# Notebook: a nanobody against ribosome maturation factor RimM

The target is ribosome maturation factor RimM from Desulfobulbales, possibly one domain of it.

Target sequence: MAPQYPYPAEKFSLVGRVTKSHGLKGEIKVLPLQGDTEEFINYGRVALVATDGRMTELLDIVRWRAQGRQVILKLATIDNKSEADLTAGMGVLCNRHDLPVAAENSSGRELVGLEMLTVDNKVVGIIEAVSHTGAHPIMIVRDNGEEFLIPLVDDIIVDRQGSRLIIDPPPGLLDINRA

Starting nanobody, the first working design: QVQLQESGGGLVQAGGSLRLSCAASGGKFVISAMAWFRQAPGKAREFAAGINLFTDTTDYEDSVKGRFTISRDNAKNTMYLQMNSLKPEDTAVYYCAARLTYTEYVRRNPEDYGYWGKGTQVTVSS

A model of the two together, with the target as the first chain:
């Protein structure tokens, strides 16, 4: 199961997840959960939320840069590796007022957190993020540490049933697109 | 660490009013909820009033509802308890409590709150 974060959703949107610290001077690696890595230029400030619901203040993004499908952020007040290490696994929240309307509507955010299954009822995993860095949006699906990259295209999506997304992938897709 | 400091307690005649304040400081995490608990002599510490600081949702123990009003200053980490129509039964040490973990509902159990002030005495004379 992907981590869930209790937070006041009327005020904040979950836009990323901290995967690990980076370097010695407080940088953190963040997997975007909505849109692509370039969306982080729009946020300005983010808060970090633990799975138990403790949340920081909104912290200025001092600098950011893309690294593959993740971003490396430097946040104000997180200045060394020890502080950055404590952030691993936390969710990244932005104020809903800082979201572009187009990004919110087109990001696939409503898919993040859903369980993905095949038409044969085989569990693929939990949709952790939707990436827009390629020609098509890609769902990043995680199962026990394994990562599957599933195109978000109508040809593959069969149905949505509550908290589940049902797919009918072409043969071999789940074997080839492991990251 | 979060530190909480109560003020505003004292001696008041029945029917009177007091306003308690609780100033919060310190800590790396925002406070998601605050509450007032009270402890009368020989009794357990009991919930009186609480507020969710993200939604401003409030909750009151039945015996104080309509007489006590919890509020907060948005610009300061300060919570208030306006206590009107005070009765001798309101005599207690009043404790400010804070919770960092977000929940949608105001929690009423002392175990749900991780940070506590030292308490302020409220005495209501006949």
């Amino acid at each position: 199961m992907a981590p869930q974060y209790p937070y006041p959703a009327e005020k904040f949107s979950l836009v990323g997840r901290v995967t690990k610290s980076h370097g010695l001077k407080g940088e953190i690696k963040v997997l975007p959960l909505q849109g692509d890595t370039e969306e982080f230029i729009n946020y300005g400030r983010v808060a970090l939320v633990a799975t138990d619901g403790r949340m920081t203040e909104l912290l200025d993004i001092v600098r950011w840069r893309a690294q593959g499908r993740q971003v490396i952020l430097k946040l104000a007040t997180i200045d060394n590796k020890s502080e950055a290490d404590l952030t691993a696994g936390m969710g990244v929240l932005c104020n809903r007022h800082d979201l572009p309307v187009a990004a919110e509507n087109s990001s696939g955010r409503e898919l993040v957190g859903l369980e993905m299954l095949t038409v044969d009822n085989k569990v693929v995993g939990i949709i952790e993020a939707v990436s827009h860095t390629g020609a098509h949006p890609i769902m990043i699906v995680r199962d026990n540490g394994e990562e599957f990259l599933i195109p978000l295209v109508d040809d593959i999506i069969v149905d949505r049933q509550g908290s589940r997304l049902i797919i009918d992938p072409p043969p071999g897709l789940l074997d080839i697109n492991r990251a | 660490q979060v530190q909480l400091q109560e003020s505003g307690g004292g001696l008041v005649q029945a029917g009177g009013s007091l306003r308690l304040s609780c100033a919060a400081s310190g800590g790396k995490f925002v406070i998601s909820a605050m509450a007032w608990f009270r402890q009368a002599p020989g009794k357990a510490r009991e919930f009186a009033a609480g507020i969710n600081l993200f939604t401003d949702t409030t909750d009151y123990e039945d015996s104080v509802k309509g007489r006590f009003t919890i509020s907060r200053d948005n610009a300061k980490n300060t919570m208030y308890l306006q206590m009107n129509s005070l009765k001798p039964e309101d005599t207690a040490v009043y404790y400010c409590a804070a919770r960092l973990t977000y929940t949608e509902y105001v929690r009423r159990n002392p175990e749900d709150y991780g940070y506590w002030g030292k308490g302020t005495q409220v005495t209501v004379s006949s």

Every structure here is a model, and every effect on binding is a computed judgement from how a structure prediction model rated the interface, not a measurement. Residues are numbered sequentially along each chain.

## 1. V30Y/L100T

With V30Y/L100T, the overall complex is predicted to be more loosely bound than the working design. V30 sits in CDR1, where its backbone hydrogen-bonds to the backbone of the target's M55 and its side chain rests against M55 and E57. Y30 keeps all of this and adds T56. In CDR3, L100 lies against the target's R54, whereas T100 makes only light contact around R54. T101, unchanged itself, also loses its side-chain hydrogen bond to the backbone of D52. The lost CDR3 contacts probably outweigh the one gained in CDR1, but the two changes are not separated. The working design stays as it was.

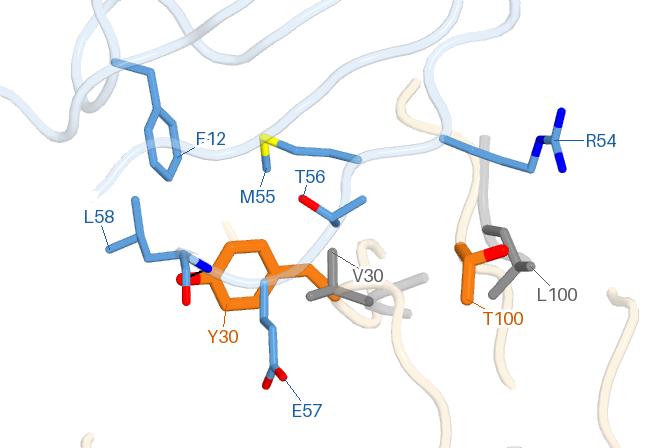
V30Y and L100T in close-up, with the old side chains gray, the new ones orange and target residues including R54, M55, T56 and E57 blue. The close-ups each come from a single predicted structure, whose polar contacts are dashed; the text follows the consensus of the predictions, so the two can differ.

## 2. L100A/Y102I

L100A/Y102I in the binder: likely a far poorer binder than the working design, by prediction. Before the changes, Y102 in CDR3 nestles among the target's P6, Y7 and P8, and its backbone hydrogen-bonds to that of G53. L100 covers R54. The model no longer settles on a binding pose for the variant, so no new contacts can be read. Both replacements are smaller, and isoleucine also gives up the aromatic ring that faces the prolines, a plausible reason for the drop. Neither change can be blamed alone, and neither is carried forward.

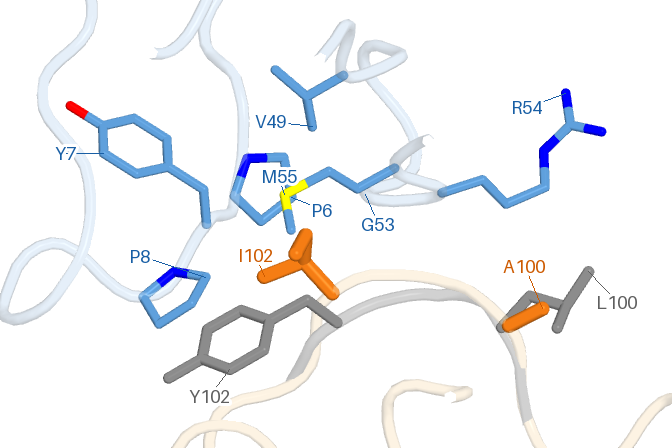
Y102I and L100A laid onto the earlier design's pose, near the target's P6, Y7, P8, G53 and R54.

## 3. K28F/F29Y/F54N

The predicted effect of K28F/F29Y/F54N on binding is negative. In CDR1, K28 only grazes the target's T56, while F28 rests on T56 and M90. F29 touches R54, M55, T56 and M90, and Y29 keeps all but T56. The greater change is in CDR2: F54 covers P8, F12 and M55, but N54 has just a slight contact with K11. Y102 also loses its contacts with P6 and Y7, and the binder's E104 comes near E10, a like charge. A small polar side chain at 54 seems a poor match for this greasy patch, though three changes came together. The working design is unchanged.

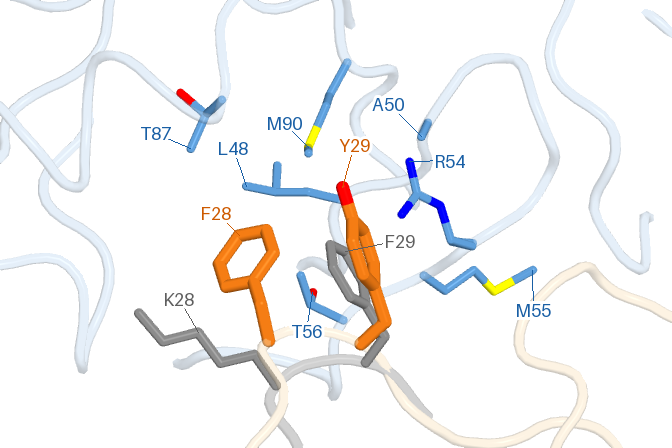
F29Y and K28F in close-up, with the target's R54, M55, T56 and M90 among the residues drawn.

## 4. F54V/T101R

Binding-wise, the F54V/T101R variant is predicted to be about unchanged. V54 keeps P8 but gives up F12 and M55, and its backbone gains a hydrogen bond to the target's K11. In CDR3, T101 touches D52 and hydrogen-bonds to its backbone through the side chain. R101 trades that bond for a salt bridge with D52, as opposite charges allow. The gains may offset the contacts lost at 54, but the pair does not show how much each change contributes. With no clear advantage, it is set aside and the working design stays.

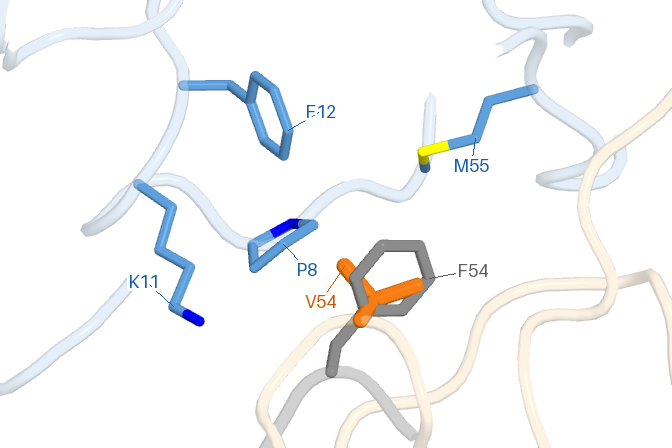
F54V in close-up, with the target's P8, K11, F12 and M55.

## 5. K28Y/F29T

With K28Y/F29T, the overall complex is predicted to be far more loosely bound. F29 is the CDR1 side chain that spans the target's R54, M55, T56 and M90; K28 beside it contributes little more than a brush with T56. The variant has no pose the model trusts, so its contacts are unknown. Threonine is small and lacks the ring of phenylalanine, so it probably cannot cover the same surface. K28Y changes at the same time, which leaves the blame shared. The working design keeps K28 and F29.

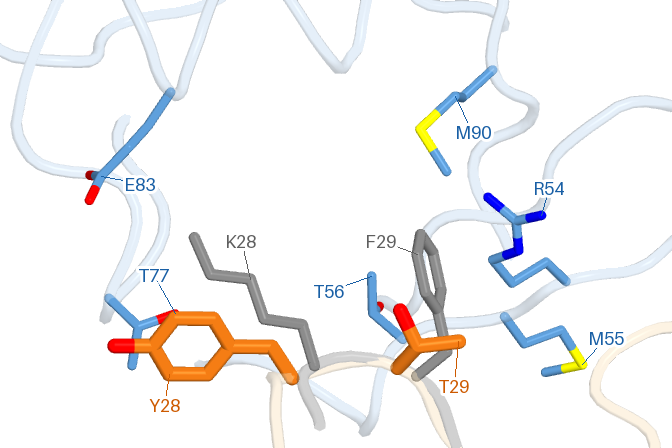
F29T and K28Y in close-up, with the target's R54, M55, T56 and M90 among the residues drawn.

## 6. F29W/L100E

F29W/L100E in the binder: likely a better binder than the working design, by prediction. W29 holds the same four target residues as F29 did: R54, M55, T56 and M90. At 100, leucine's contact with R54 gives way to a lighter touch by E100 on G53 and R54, and T101 loses its hydrogen bond to the backbone of D52. The contact list therefore shows no clear gain. A negative side chain near the positive R54 may help, but that is an inference, and the tryptophan could matter as much. Both changes are carried forward: the working design now has W29 and E100.

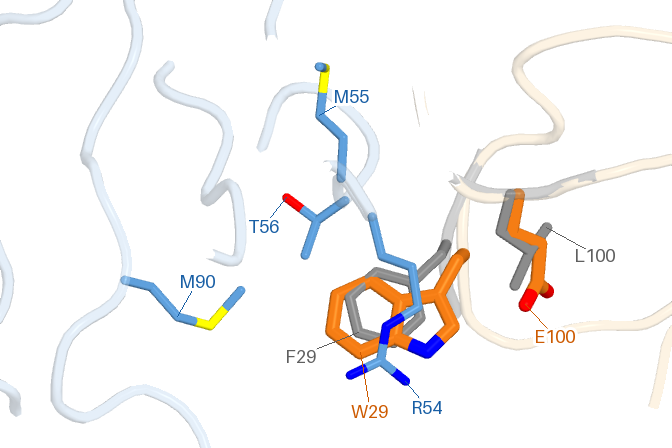
F29W and L100E in close-up, with the target's R54, M55, T56 and M90.

## 7. W29I/Y102F

The predicted effect of W29I/Y102F on binding is strongly negative. In the working design, W29 covers R54, M55, T56 and M90 on the target, and Y102 sits against P6, Y7, P8 and G53 while its backbone bonds to that of G53. The model finds no dependable placement for the variant. I29 removes an aromatic ring, while F102 keeps the ring and loses only the hydroxyl. The loss of the ring at 29 is one likely contributor, but the pair cannot show whether F102 would be tolerated alone. W29 and Y102 remain.

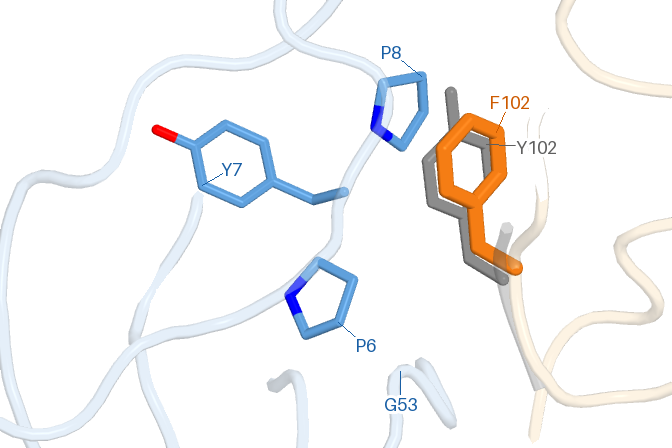
Y102F in close-up, with the target's P6, Y7, P8 and G53.

## 8. T55Y/T101G

Binding-wise, the T55Y/T101G variant is predicted to be improved. T55, in CDR2, makes only passing contact with the target's E10 and K11. Y55 reaches P8 and E10 and forms a hydrogen bond to E10. At 101 the exchange goes the other way: threonine rests on D52, while glycine, with no side chain to offer, has only faint contact around D52, G53 and R54. F54 also lets go of F12. The new contacts at 55 are the likeliest source of the gain, though the two changes are not tested apart. Y55 and G101 join the working design.

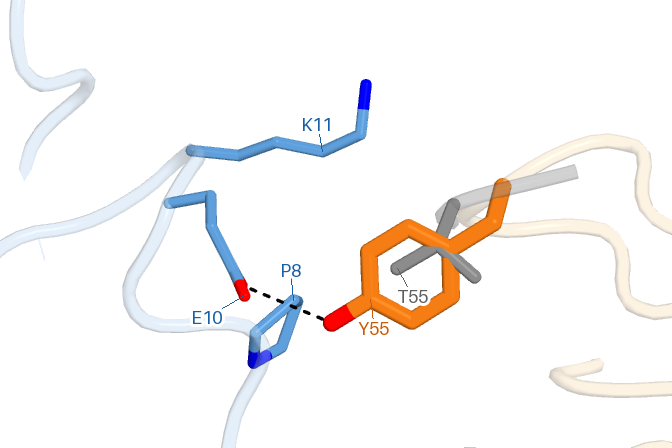
T55Y in close-up, with the target's P8, E10 and K11.

## 9. W29Q/Y102T

With W29Q/Y102T, the overall complex is predicted to be far more loosely bound. The two positions hold different parts of the target: W29 the stretch R54 to T56 plus M90, Y102 the stretch P6 to P8 plus G53. Neither replacement can be given contacts, because the modelled interface is not reliable. Glutamine and threonine are both polar and neither has a ring, so they probably suit these largely nonpolar surroundings badly. Which one does more harm is open. The working design stays put.

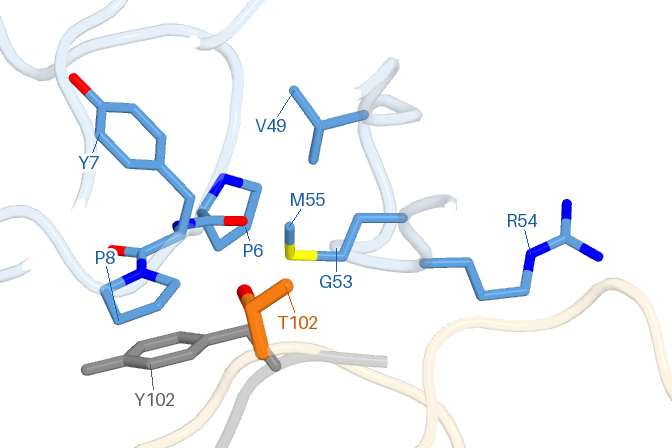
Y102T laid onto the earlier design's pose, near the target's P6, Y7, P8, G53 and M55.

## 10. W29F/Y55D/G101K

W29F/Y55D/G101K in the binder: likely a better binder than the working design, by prediction. F29 returns and holds R54, M55 and T56, without M90. D55 gives up tyrosine's contacts with P8 and E10, as well as its hydrogen bond, and leaves a negative charge near the negative E10. K101 gains contact with D52 and R54, and F54 now reaches K11 and F12. Lysine's charge complements that of D52, which may help; the contacts offer no reason to credit D55. The three changes stand or fall together here, and all are carried forward: F29, D55 and K101.

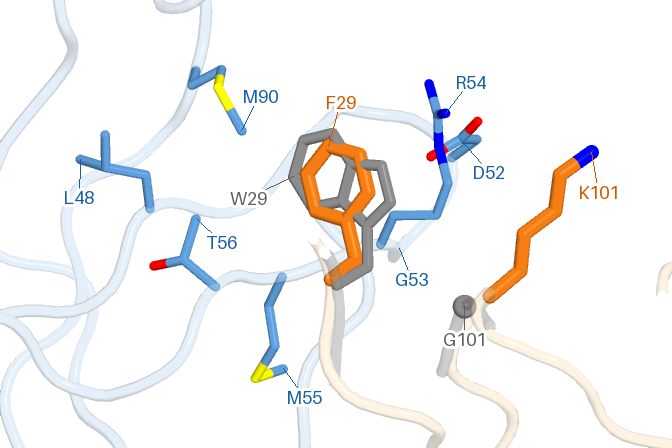
W29F and G101K in close-up, with the target's D52, G53, R54, M55, T56 and M90 among the residues drawn.

## 11. V30F/E100G/Y102G

The predicted effect of V30F/E100G/Y102G on binding is strongly negative. V30 rests on the target's M55 and E57, E100 now lies against R54, and Y102 fills the area around P6, Y7, P8 and G53. After the changes, the model offers no binding pose worth reading. Two glycines strip the side chains from 100 and 102, removing a charge and a ring, which probably costs much of the CDR3 contact. The part played by F30 is unknown. The working design is kept.

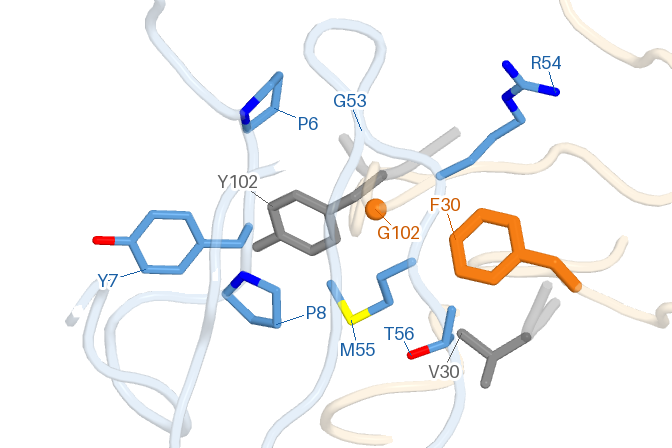
V30F and Y102G laid onto the earlier design's pose, near the target's P6, Y7, P8, G53, M55 and T56.

## 12. F54I/Y102K

Binding-wise, the F54I/Y102K variant is predicted to be badly impaired. F54 spans the target's P8, K11, F12 and M55, and Y102 shares P8 with it while also touching P6, Y7 and G53. With both replaced, the pose becomes too uncertain to list contacts. Isoleucine is still greasy but has no ring; lysine brings a positive charge to a spot lined by prolines and a tyrosine. The second swap looks the harsher, though the pair does not prove it. F54 and Y102 stay.

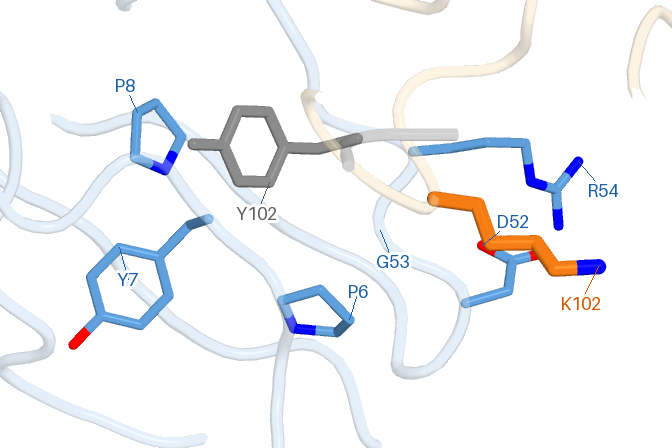
Y102K laid onto the earlier design's pose, near the target's P6, Y7, P8, D52, G53 and R54.

## 13. F29L/K101W/Y102E

With F29L/K101W/Y102E, the overall complex is predicted to be far more loosely bound. F29 covers R54, M55 and T56, K101 touches D52 and R54, and Y102 holds the P6 to P8 stretch and G53. The variant's modelled placement is too unsure to say what replaces them. Leucine and glutamate both remove rings, and tryptophan removes the positive charge near D52. Any of these could contribute, and three simultaneous changes hide their shares. None is adopted.

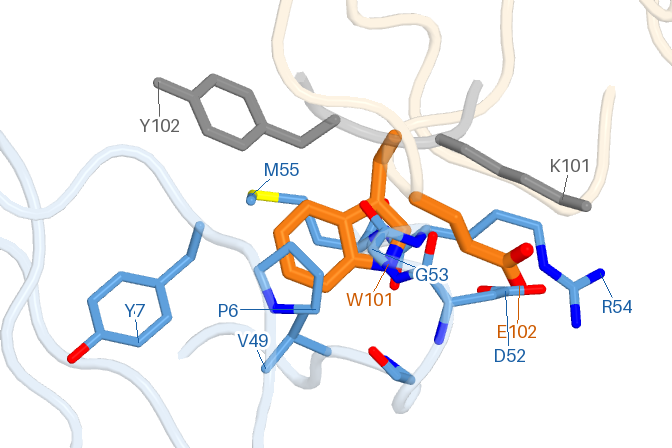
K101W and Y102E laid onto the earlier design's pose, near the target's P6, Y7, D52, G53, R54 and M55.

## 14. V30Y/F54Y

V30Y/F54Y in the binder: likely a far poorer binder than the working design, by prediction. This time the contacts can be read. Y30 keeps the backbone hydrogen bond with M55 but loses the side-chain contacts with M55 and E57. Y54 still covers P8, F12 and M55, and gives up only K11. The larger side chain at 30 may fit less well, but the listed losses look modest beside so large a predicted drop, so much of it goes unexplained. V30 and F54 remain in the working design.

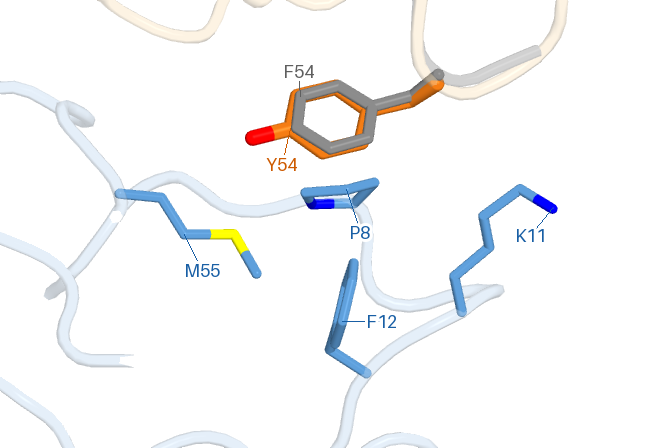
F54Y in close-up, with the target's P8, K11, F12 and M55.

## 15. F29T/F54H

The predicted effect of F29T/F54H on binding is strongly negative. F29 and F54 both touch the target's M55; F29 adds R54 and T56, and F54 adds P8, K11 and F12. No trustworthy pose emerges for the variant. Threonine has no ring, and histidine, although aromatic, is more polar than phenylalanine, so both probably weaken the nonpolar contact around M55. Their separate costs are unknown. Both phenylalanines are retained.

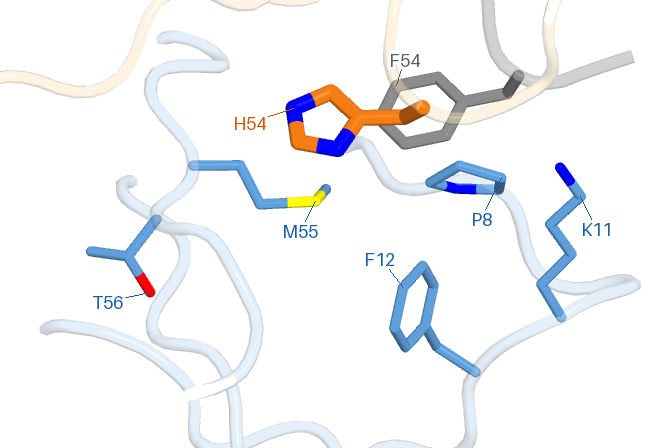
F54H in close-up, with the target's P8, K11, F12, M55 and T56.

## 16. F54Y/K101P/Y102M

Binding-wise, the F54Y/K101P/Y102M variant is predicted to be badly impaired. It alters CDR2 at F54, beside P8, K11, F12 and M55, and CDR3 at K101, beside D52 and R54, and at Y102, beside P6, Y7, P8 and G53. The model does not commit to a binding mode, so the new contacts stay unknown. Methionine is nonpolar but has no ring, which may be part of the problem at 102. The variant cannot say whether P101 does any harm. The working design stands.

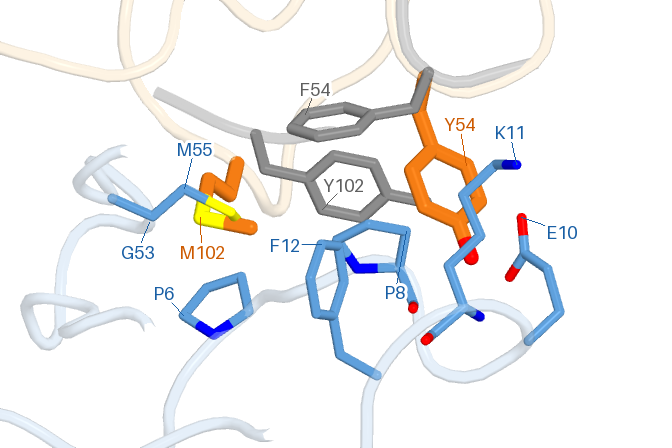
F54Y and Y102M laid onto the earlier design's pose, near the target's P6, P8, K11, F12, G53 and M55.

## 17. K101P/Y102W

With K101P/Y102W, the overall complex is predicted to be about as tightly bound. P101 keeps R54 but loses D52. W102 still lies against P6, Y7 and P8 and keeps the backbone hydrogen bond with G53, losing only the side-chain contact there. Another large aromatic ring at 102 probably preserves most of what tyrosine does. P101 is tolerable at least alongside W102, so it need not be what sank the previous variant. Without a clear gain, K101 and Y102 stay.

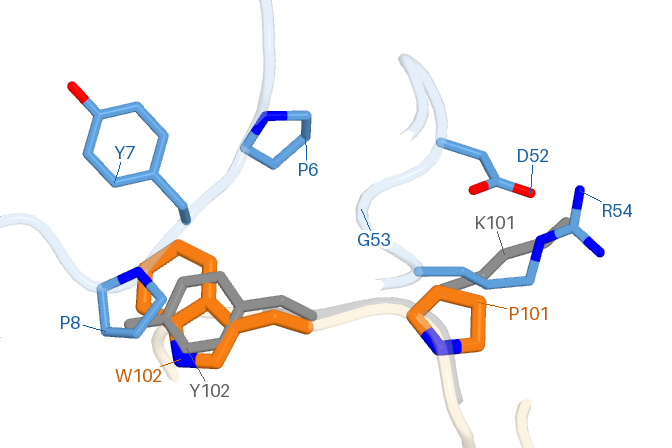
Y102W and K101P in close-up, with the target's P6, Y7, P8, D52, G53 and R54.

## 18. V30M/K101E/Y102M

V30M/K101E/Y102M in the binder: likely a far poorer binder than the working design, by prediction. M102 retains every listed contact of Y102, including the backbone hydrogen bond with G53. M30 keeps its backbone bond to M55 and shifts its side-chain contact from M55 to T56, still touching E57. E101 stays on D52 but loses R54, and F54 lets go of K11 and F12. Placing a negative charge beside the negative D52 is a plausible cost. Even so, the contacts do not fully account for the size of the drop. The changes are dropped.

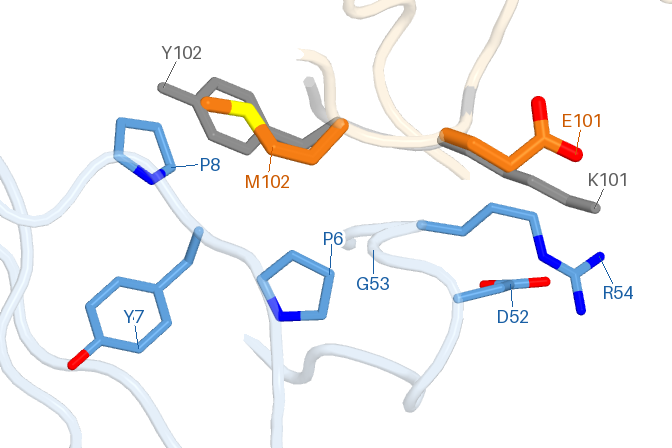
Y102M and K101E in close-up, with the target's P6, Y7, P8, D52, G53 and R54.

## The design that comes out ahead

The best design is the one reached with W29F/Y55D/G101K. It differs from the starting nanobody by T55D, L100E and T101K, and it is predicted to be a far better binder, with a confidently modelled interface.

Final sequence: QVQLQESGGGLVQAGGSLRLSCAASGGKFVISAMAWFRQAPGKAREFAAGINLFDDTTDYEDSVKGRFTISRDNAKNTMYLQMNSLKPEDTAVYYCAAREKYTEYVRRNPEDYGYWGKGTQVTVSS

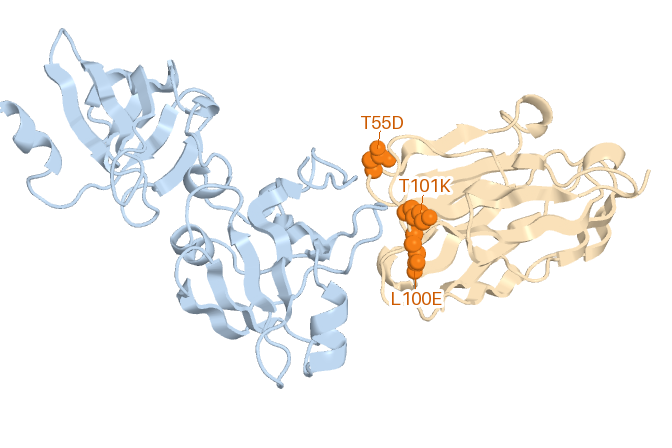
The whole final complex, with the target pale blue, the binder pale orange and the side chains that differ from the start shown as orange spheres.

## What this target wants from a binder

Every variant combines at least two changes, so these lessons are what the predictions favor, not isolated effects.

The interface rests on three aromatic positions. At 29, against the target's R54, M55 and T56, the predictions favor phenylalanine or tryptophan; every variant with threonine, isoleucine, glutamine or leucine there falls far behind. Tyrosine appears only in a losing trio, so its own merit is unclear. At 54, against P8, F12 and M55, phenylalanine is the safest choice. Valine is tolerated once, in the early design, while asparagine, isoleucine, histidine and tyrosine all appear in losing variants.

At 102, facing P6, Y7 and P8, tyrosine is favored and tryptophan holds level. Nonaromatic replacements all fall in poor variants. So does phenylalanine, but only together with W29I, so the value of the hydroxyl is unsettled.

At 30, keep valine: tyrosine, phenylalanine and methionine never appear in a variant that gains, even where the backbone bond to M55 survives.

Around the target's charged residues, charge deserves attention. Glutamate at 100, near R54, comes with a gain, and variants that put threonine, alanine or glycine there do worse. At 101, near D52, lysine arrives with a gain and arginine is neutral, while glutamate appears in a strong loss. Yet glycine also arrives with a gain and proline is tolerated, so a positive charge there looks helpful rather than essential.

Position 55 is the least settled. Tyrosine and then aspartate both arrive with gains, although aspartate sits near the like-charged E10, so its benefit is unproven. Above all, the predictions advise against giving up the rings at 29 and 102, or putting a negative charge beside D52.